# Review of a minibinder against an Aeromonas DUF1484 family protein

Target, the DUF1484 family protein (possibly a single domain): MTSHLTHHIDLNRVQLELDTSVSALQTLSYLLASNAEQTKTDPRFDPATLSYGVSGLLELVAGNLHENSCHISELNDQLNREGGMS

Starting binder, 68 residues: MAEILQYLYRLAKDLARKMFGDDPEVLRRLERAKRRAEREGATARAVLEFLAEAGQIVEDGREELRRQ

The two are predicted to dock like this:
Amino acid sequence: MTSHLTHHIDLNRVQLELDTSVSALQTLSYLLASNAEQTKTDPRFDPATLSYGVSGLLELVAGNLHENSCHISELNDQLNREGGMS
Amino acid sequence: MAEILQYLYRLAKDLARKMFGDDPEVLRRLERAKRRAEREGATARAVLEFLAEAGQIVEDGREELRRQ
């Protein structure tokens, strides 16, 4: 009972974090693709600033995906042990 | 990350004007989202949350146009 509730809550948290990351990446991709020519001519924004900023965002998302993947693996192992015992 | 936040905000605003004109509700929502990210320190996480919210604002506007 308590173990299944804990797994359900943890999976919901993982799902919410993944959904947020997916939505943010989709929006970033859309903005960059939709305005590619404008970014070439804007003197207030240089390519290095864009590269560093996008790199930092991608590092954050990759780290979050890795942690959530590890968490899912742990939950799956716990569920397999519980199911294998029955 | 403040500089990339300002840049992404400008891109989102330009996109919204192209898609919806100068709709004051859409532009106001985008500005609120940007100000929220600034209050949170314009960290990488705050910028990601801004991007997710900006995407929702644009999608809401697209759905509104479809219903008309």

The site is mostly helical. Target residues A24, L28, L31, L50, G53, L57 and L60 form a nonpolar surface, bordered by Y30, N35 and a loop carrying D42, R44 and F45. The binder engages it through helix 1 (including I4, Y7, R10, L11 and L15) and helix 3 (including L48, L51 and A52). All structures and outcomes here are computed predictions, not measurements.

## Candidate 1: Y7A

Under Y7A, predicted affinity moves downward. Binder Y7 rests against target T39 and F45, while the alanine variant cannot be placed reliably. Losing the ring probably removes support at the target loop. The starting binder remains the working design.

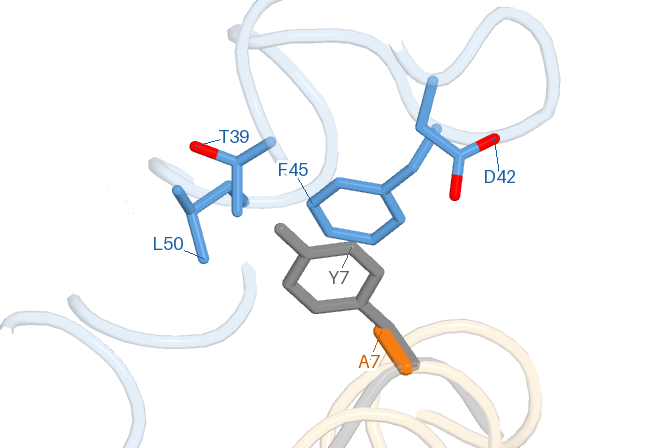
Y7A overlaid on the earlier pose, with the old side chain gray, the new one orange, and target T39, D42, F45 and L50 blue. Each close-up shows one of several predicted models, with close polar atoms joined by dashes; a bond that most other predictions lack is treated as absent in the text.

## Candidate 2: L15Q and M19E

With L15Q and M19E, the binder is predicted to bind much more tightly. On helix 1, L15 lies against target Y30 and L31; Q15 stays against Y30 and hydrogen-bonds to it and to N35. Binder M19 only grazes Y30, whereas E19 hydrogen-bonds to it. Elsewhere, binder M1 meets target G56, and the binder's G55 backbone bonds to target T27.

Polar side chains appear to suit this edge of the site, though neither change can be credited alone. Both enter the working design.

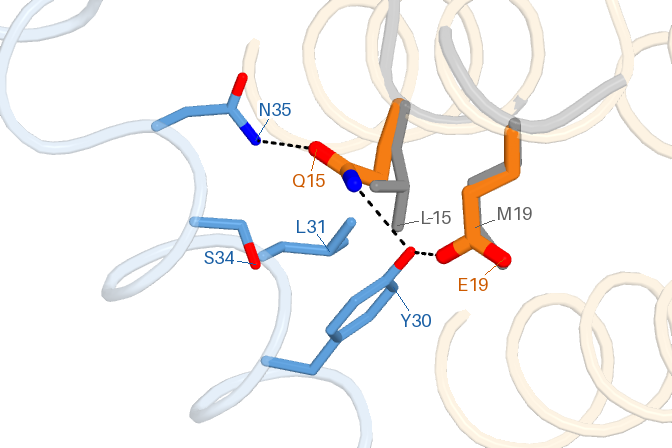
L15Q and M19E with target Y30, L31, S34 and N35.

## Candidate 3: A54H

Consider A54H: relative to the working design, predicted affinity is sharply lowered. Binder A54, on helix 3, just brushes target T27, and the variant has no dependable docked arrangement. A bulky imidazole may not fit where the methyl group sits. A54 stays.

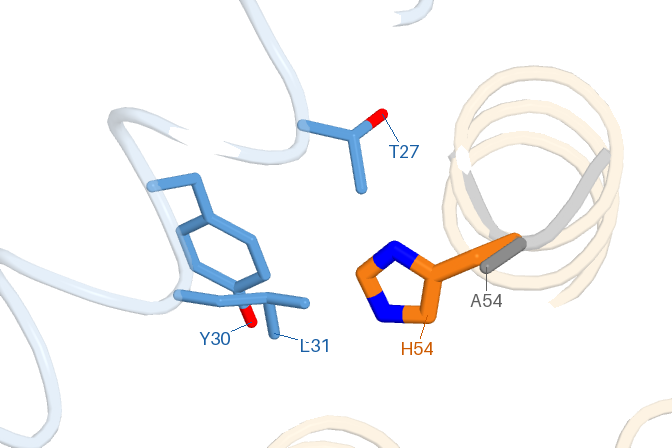
A54H overlaid on the earlier pose, with target T27, Y30 and L31.

## Candidate 4: R10K

Modelling R10K suggests poorer binding. Binder R10 sits near the like charge of target R44. Lysine keeps that charge and makes only glancing contact with target Q38, D42 and R44. The contacts do not explain why it fares worse than arginine, and the change is dropped.

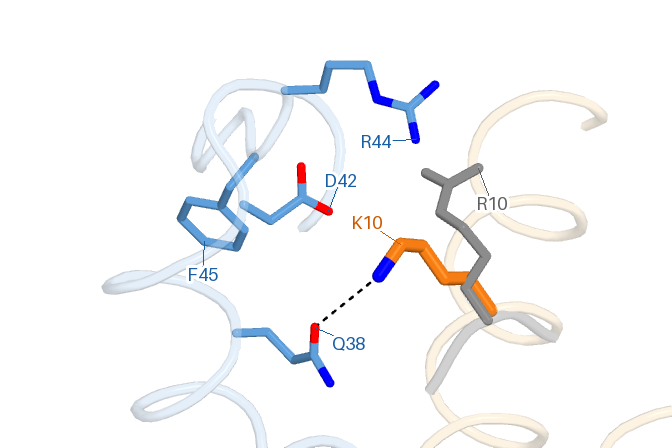
R10K with target Q38, D42, R44 and F45.

## Candidate 5: Y7F

Under Y7F, computed affinity falls. Phenylalanine keeps the tyrosine's contacts with target T39 and F45 and also reaches L50. The lost hydroxyl has no identified bonding partner, so the decline is unexplained. Y7 stays.

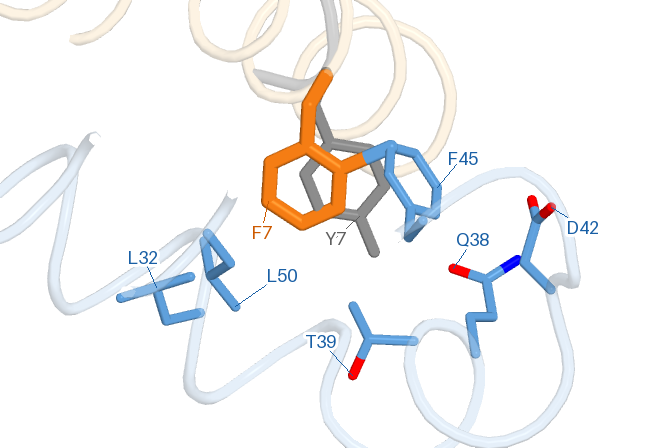
Y7F with target T39, D42, F45 and L50.

## Candidate 6: L11K

With L11K, the binder is expected to bind more loosely. Binder L11 nestles against target L31 and N35, while lysine retains only N35. A charged, flexible chain is probably a poor substitute for leucine beside the nonpolar L31. The working design keeps L11.

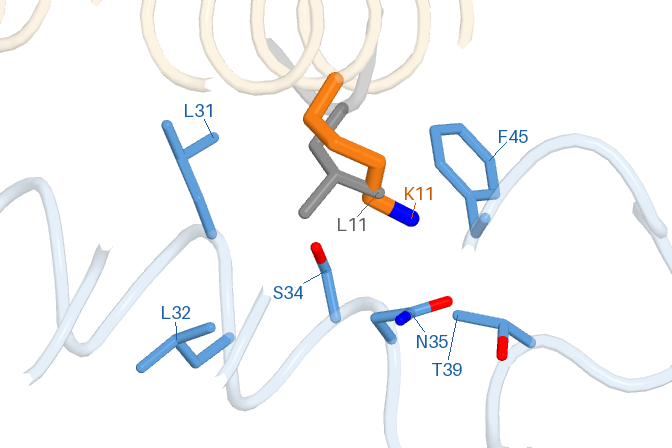
L11K with target L31, L32, N35 and F45.

## Candidate 7: R10M and L51I

Consider R10M with L51I: predicted affinity is greatly lowered. Binder M10 removes the positive charge near target R44 but scarcely reaches that residue. On helix 3, I51 contacts target A24, T27 and L28 as leucine does, yet lacks its backbone hydrogen bond to T27. Binder G55 also loses its backbone bond to T27, and L11 loses target L31.

Isoleucine branches close to the backbone and may disturb how the helix seats, but the two changes cannot be separated. Neither is kept.

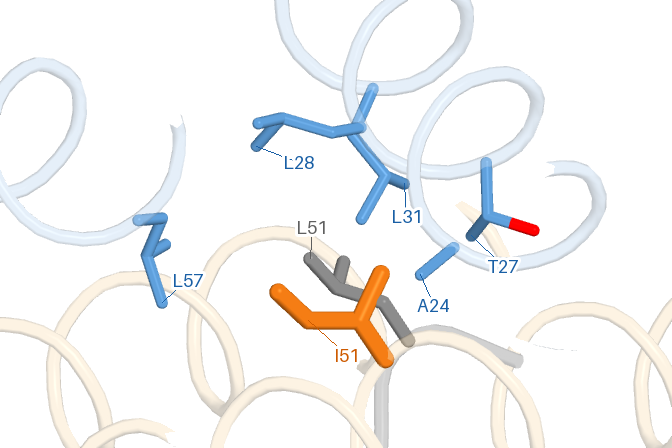
L51I with target A24, T27, L28, L31 and L57.

## Candidate 8: I4F

Modelling I4F suggests better binding. Near the start of helix 1, I4 touches target L50 and G53; phenylalanine keeps both and extends to V54 and L57. Because glycine has no side chain, G53 plausibly leaves a hollow that a broad ring fills well. F4 joins the working design.

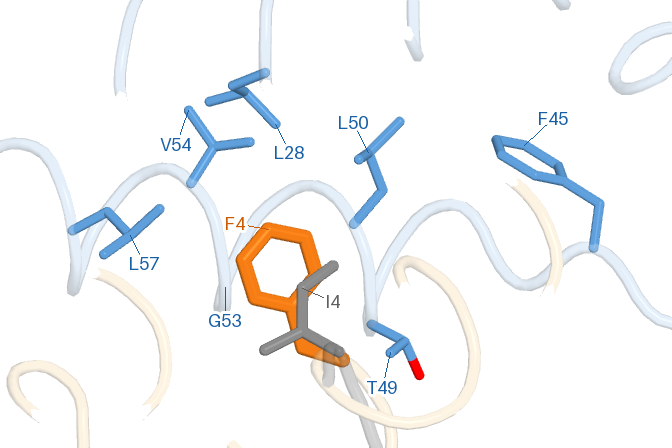
I4F with target L50, G53, V54 and L57.

## Candidate 9: R45A and G55A

Under R45A and G55A, predicted affinity drops steeply. On helix 3, R45 forms a salt bridge with target E17 and leans on L60, while G55 lightly touches target T27. The variant's placement is too uncertain to describe. Alanine cannot supply the salt bridge, and a methyl at position 55 could crowd T27, so either change or both may be responsible. Both are discarded.

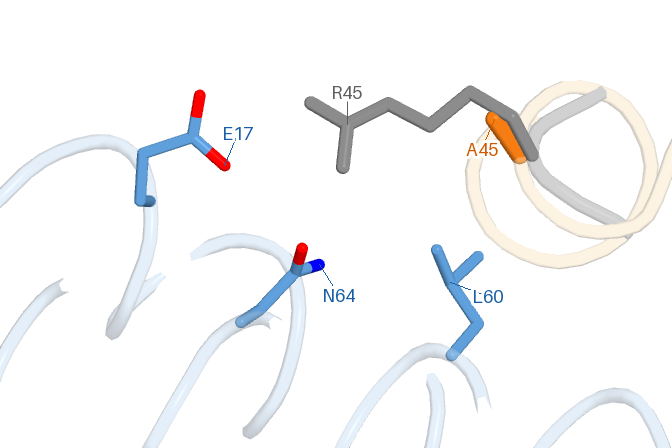
R45A overlaid on the earlier pose, with target E17, L60 and N64.

## Candidate 10: D14S and L48Q

With D14S and L48Q, the binder is predicted to bind much like the working design. On helix 1, S14 keeps the aspartate's hydrogen bond to target Q38 and adds N35. On helix 3, L48 covers target A24, L57 and L60; Q48 instead lies against T20 and L60 and hydrogen-bonds to S21. Binder A52 also loses target A24. New polar bonds may offset the lost nonpolar contact. Neither change is carried forward.

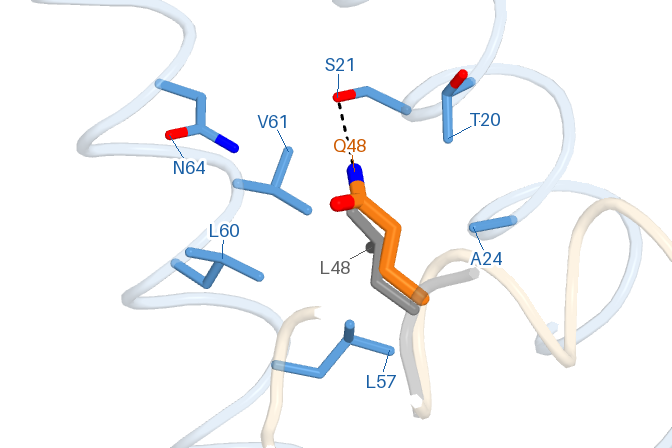
L48Q with target T20, S21, A24, L57 and L60.

## Candidate 11: Y7F with F4 present

Consider Y7F again, now alongside F4: computed affinity is essentially unmoved. Here binder Y7 rests on target F45, and F7 on both T39 and F45; binder R10 also settles against target R44. Any value of the hydroxyl seems to depend on the surrounding sequence. Y7 is retained.

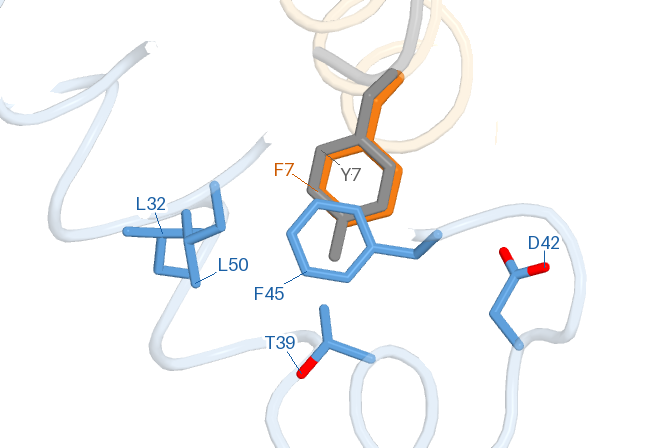
Y7F with target L32, T39, D42, F45 and L50.

## Candidate 12: A44L and L51V

Modelling A44L with L51V suggests much poorer binding. On helix 3, A44 touches target L60, whereas the larger leucine meets G56 and L57. Binder V51 still contacts target A24, T27 and L28 but loses the backbone bond to T27. The salt bridge from binder R45 to target E17 also disappears.

Valine branches near the backbone as isoleucine does, which hints at a shared problem at position 51, although neither substitution is tested alone. A44 and L51 stay.

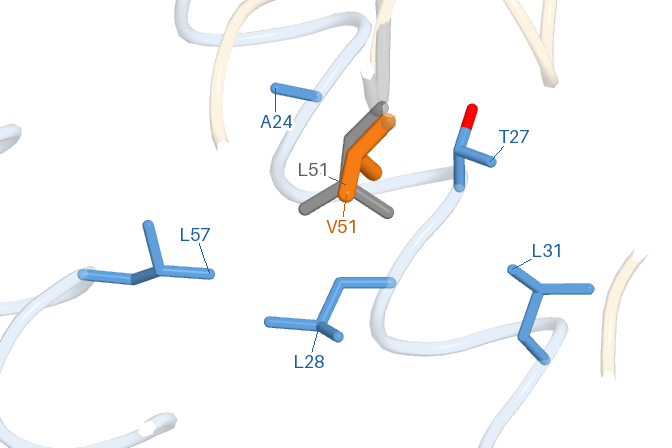
L51V with target A24, T27, L28, L31 and L57.

## Candidate 13: F4L

Under F4L, expected affinity moves downward. Leucine keeps target L50, G53 and L57 but misses V54. Binder L8 gains contact with target L28, while D14 loses its bond to target Q38 and L48 loses target L57. Like isoleucine, leucine seems to fill this patch less well than the ring. F4 remains.

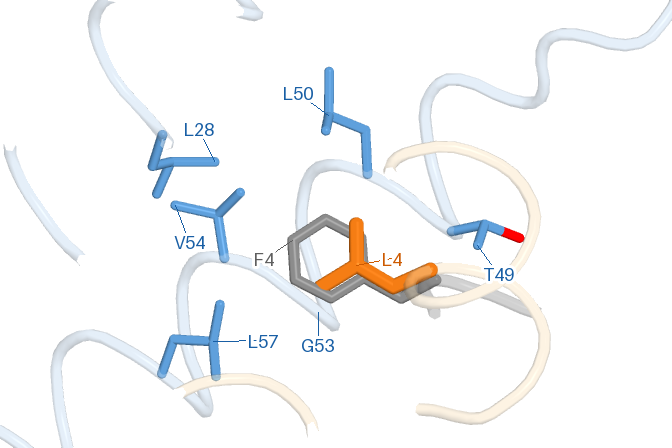
F4L with target L50, G53, V54 and L57.

## Candidate 14: R10E

With R10E, the binder is predicted to bind more tightly. Binder R10 only skims target R44; glutamate forms a salt bridge with it and lies against both R44 and F45. Nearby, binder K18 gains a hydrogen bond to the backbone of target S34, while binder D14 loses its bond to target Q38 and sits near the like-charged D42.

Complementing R44, which neither arginine nor lysine can do, is the likely benefit. E10 enters the working design.

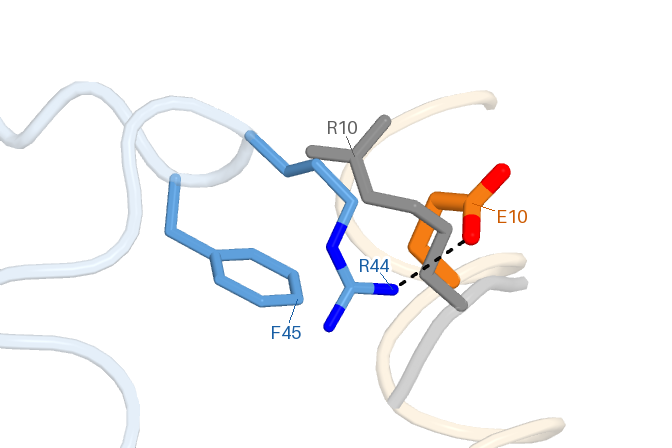
R10E with target R44 and F45.

## Candidate 15: L8V

Consider L8V: predicted affinity is neither clearly raised nor lowered. Both side chains make only marginal contact from helix 1 with target L28 and L31, which may explain the tolerance. Binder F4 gains target L28, L48 gains target S21, and L51 loses its packing against target T27. The working design keeps L8.

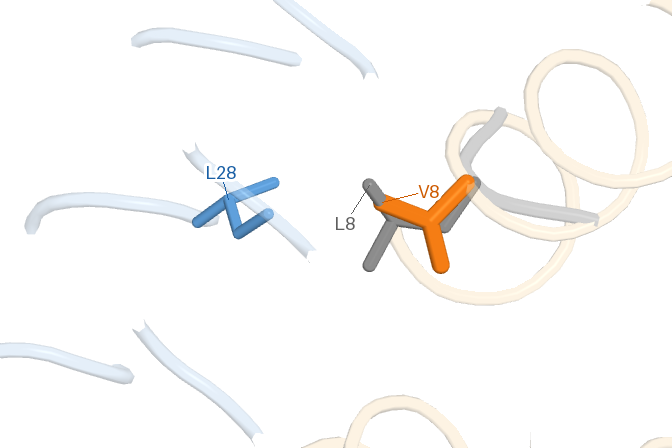
L8V with target L28.

## Candidate 16: D14Q

Modelling D14Q suggests about the same binding. Binder D14 now forms a salt bridge with target R44 but lies near the negative D42. Neutral glutamine gives up both the attraction and the repulsion, hydrogen-bonding to target N35 and R44 instead. Binder F4 gains target L57, and E10 loses its packing against R44. These effects plausibly cancel, and D14 stays.

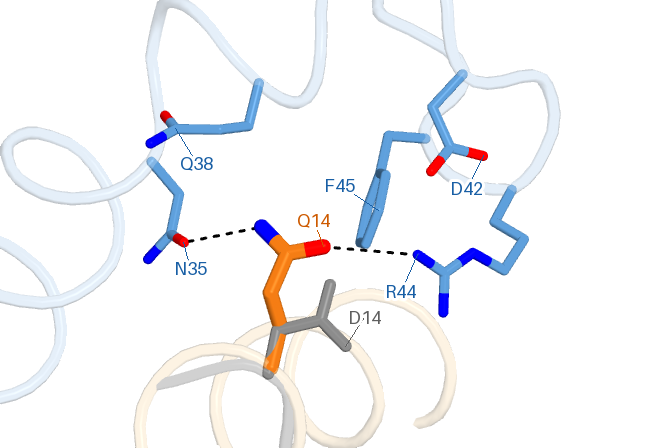
D14Q with target N35, Q38, D42, R44 and F45.

## The resulting design: I4F, R10E, L15Q and M19E

The best design overall is candidate 14: MAEFLQYLYELAKDQARKEFGDDPEVLRRLERAKRRAEREGATARAVLEFLAEAGQIVEDGREELRRQ

It is predicted to bind far better than the starting binder, and its interface is modelled with confidence.

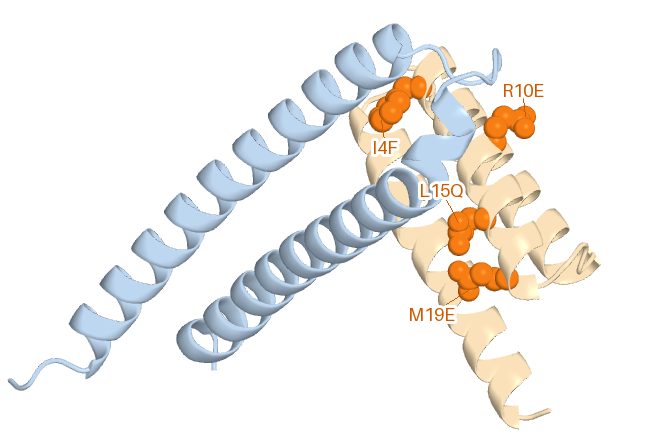
The whole final complex, with the target pale blue, the binder pale orange, and side chains that differ from the start as orange spheres.

## What this target wants

The predictions favor a nonpolar core with polar partners at its edges. On binder helix 1, they prefer phenylalanine at position 4 over target L50, G53 and V54, a ring at 7 against F45 (tyrosine is the safer choice), and leucine at 11 against L31. At the edges, they favor glutamate at binder position 10 opposite target R44, and the Q15 and E19 pair for hydrogen bonds around target Y30 and N35.

On helix 3, the favored arrangement keeps L51 against target A24, T27 and L28, R45 paired with target E17, and small residues at 44, 54 and 55. Apart from position 54, that evidence comes from paired changes. Binder positions 8 and 14 tolerate the substitutions tried, as does 48 when changed together with 14.

The predictions argue against positive charge at binder positions 10 and 11, removing the ring at 4 or 7, and bulk at 54. More tentatively, they disfavor branching near the backbone at 51.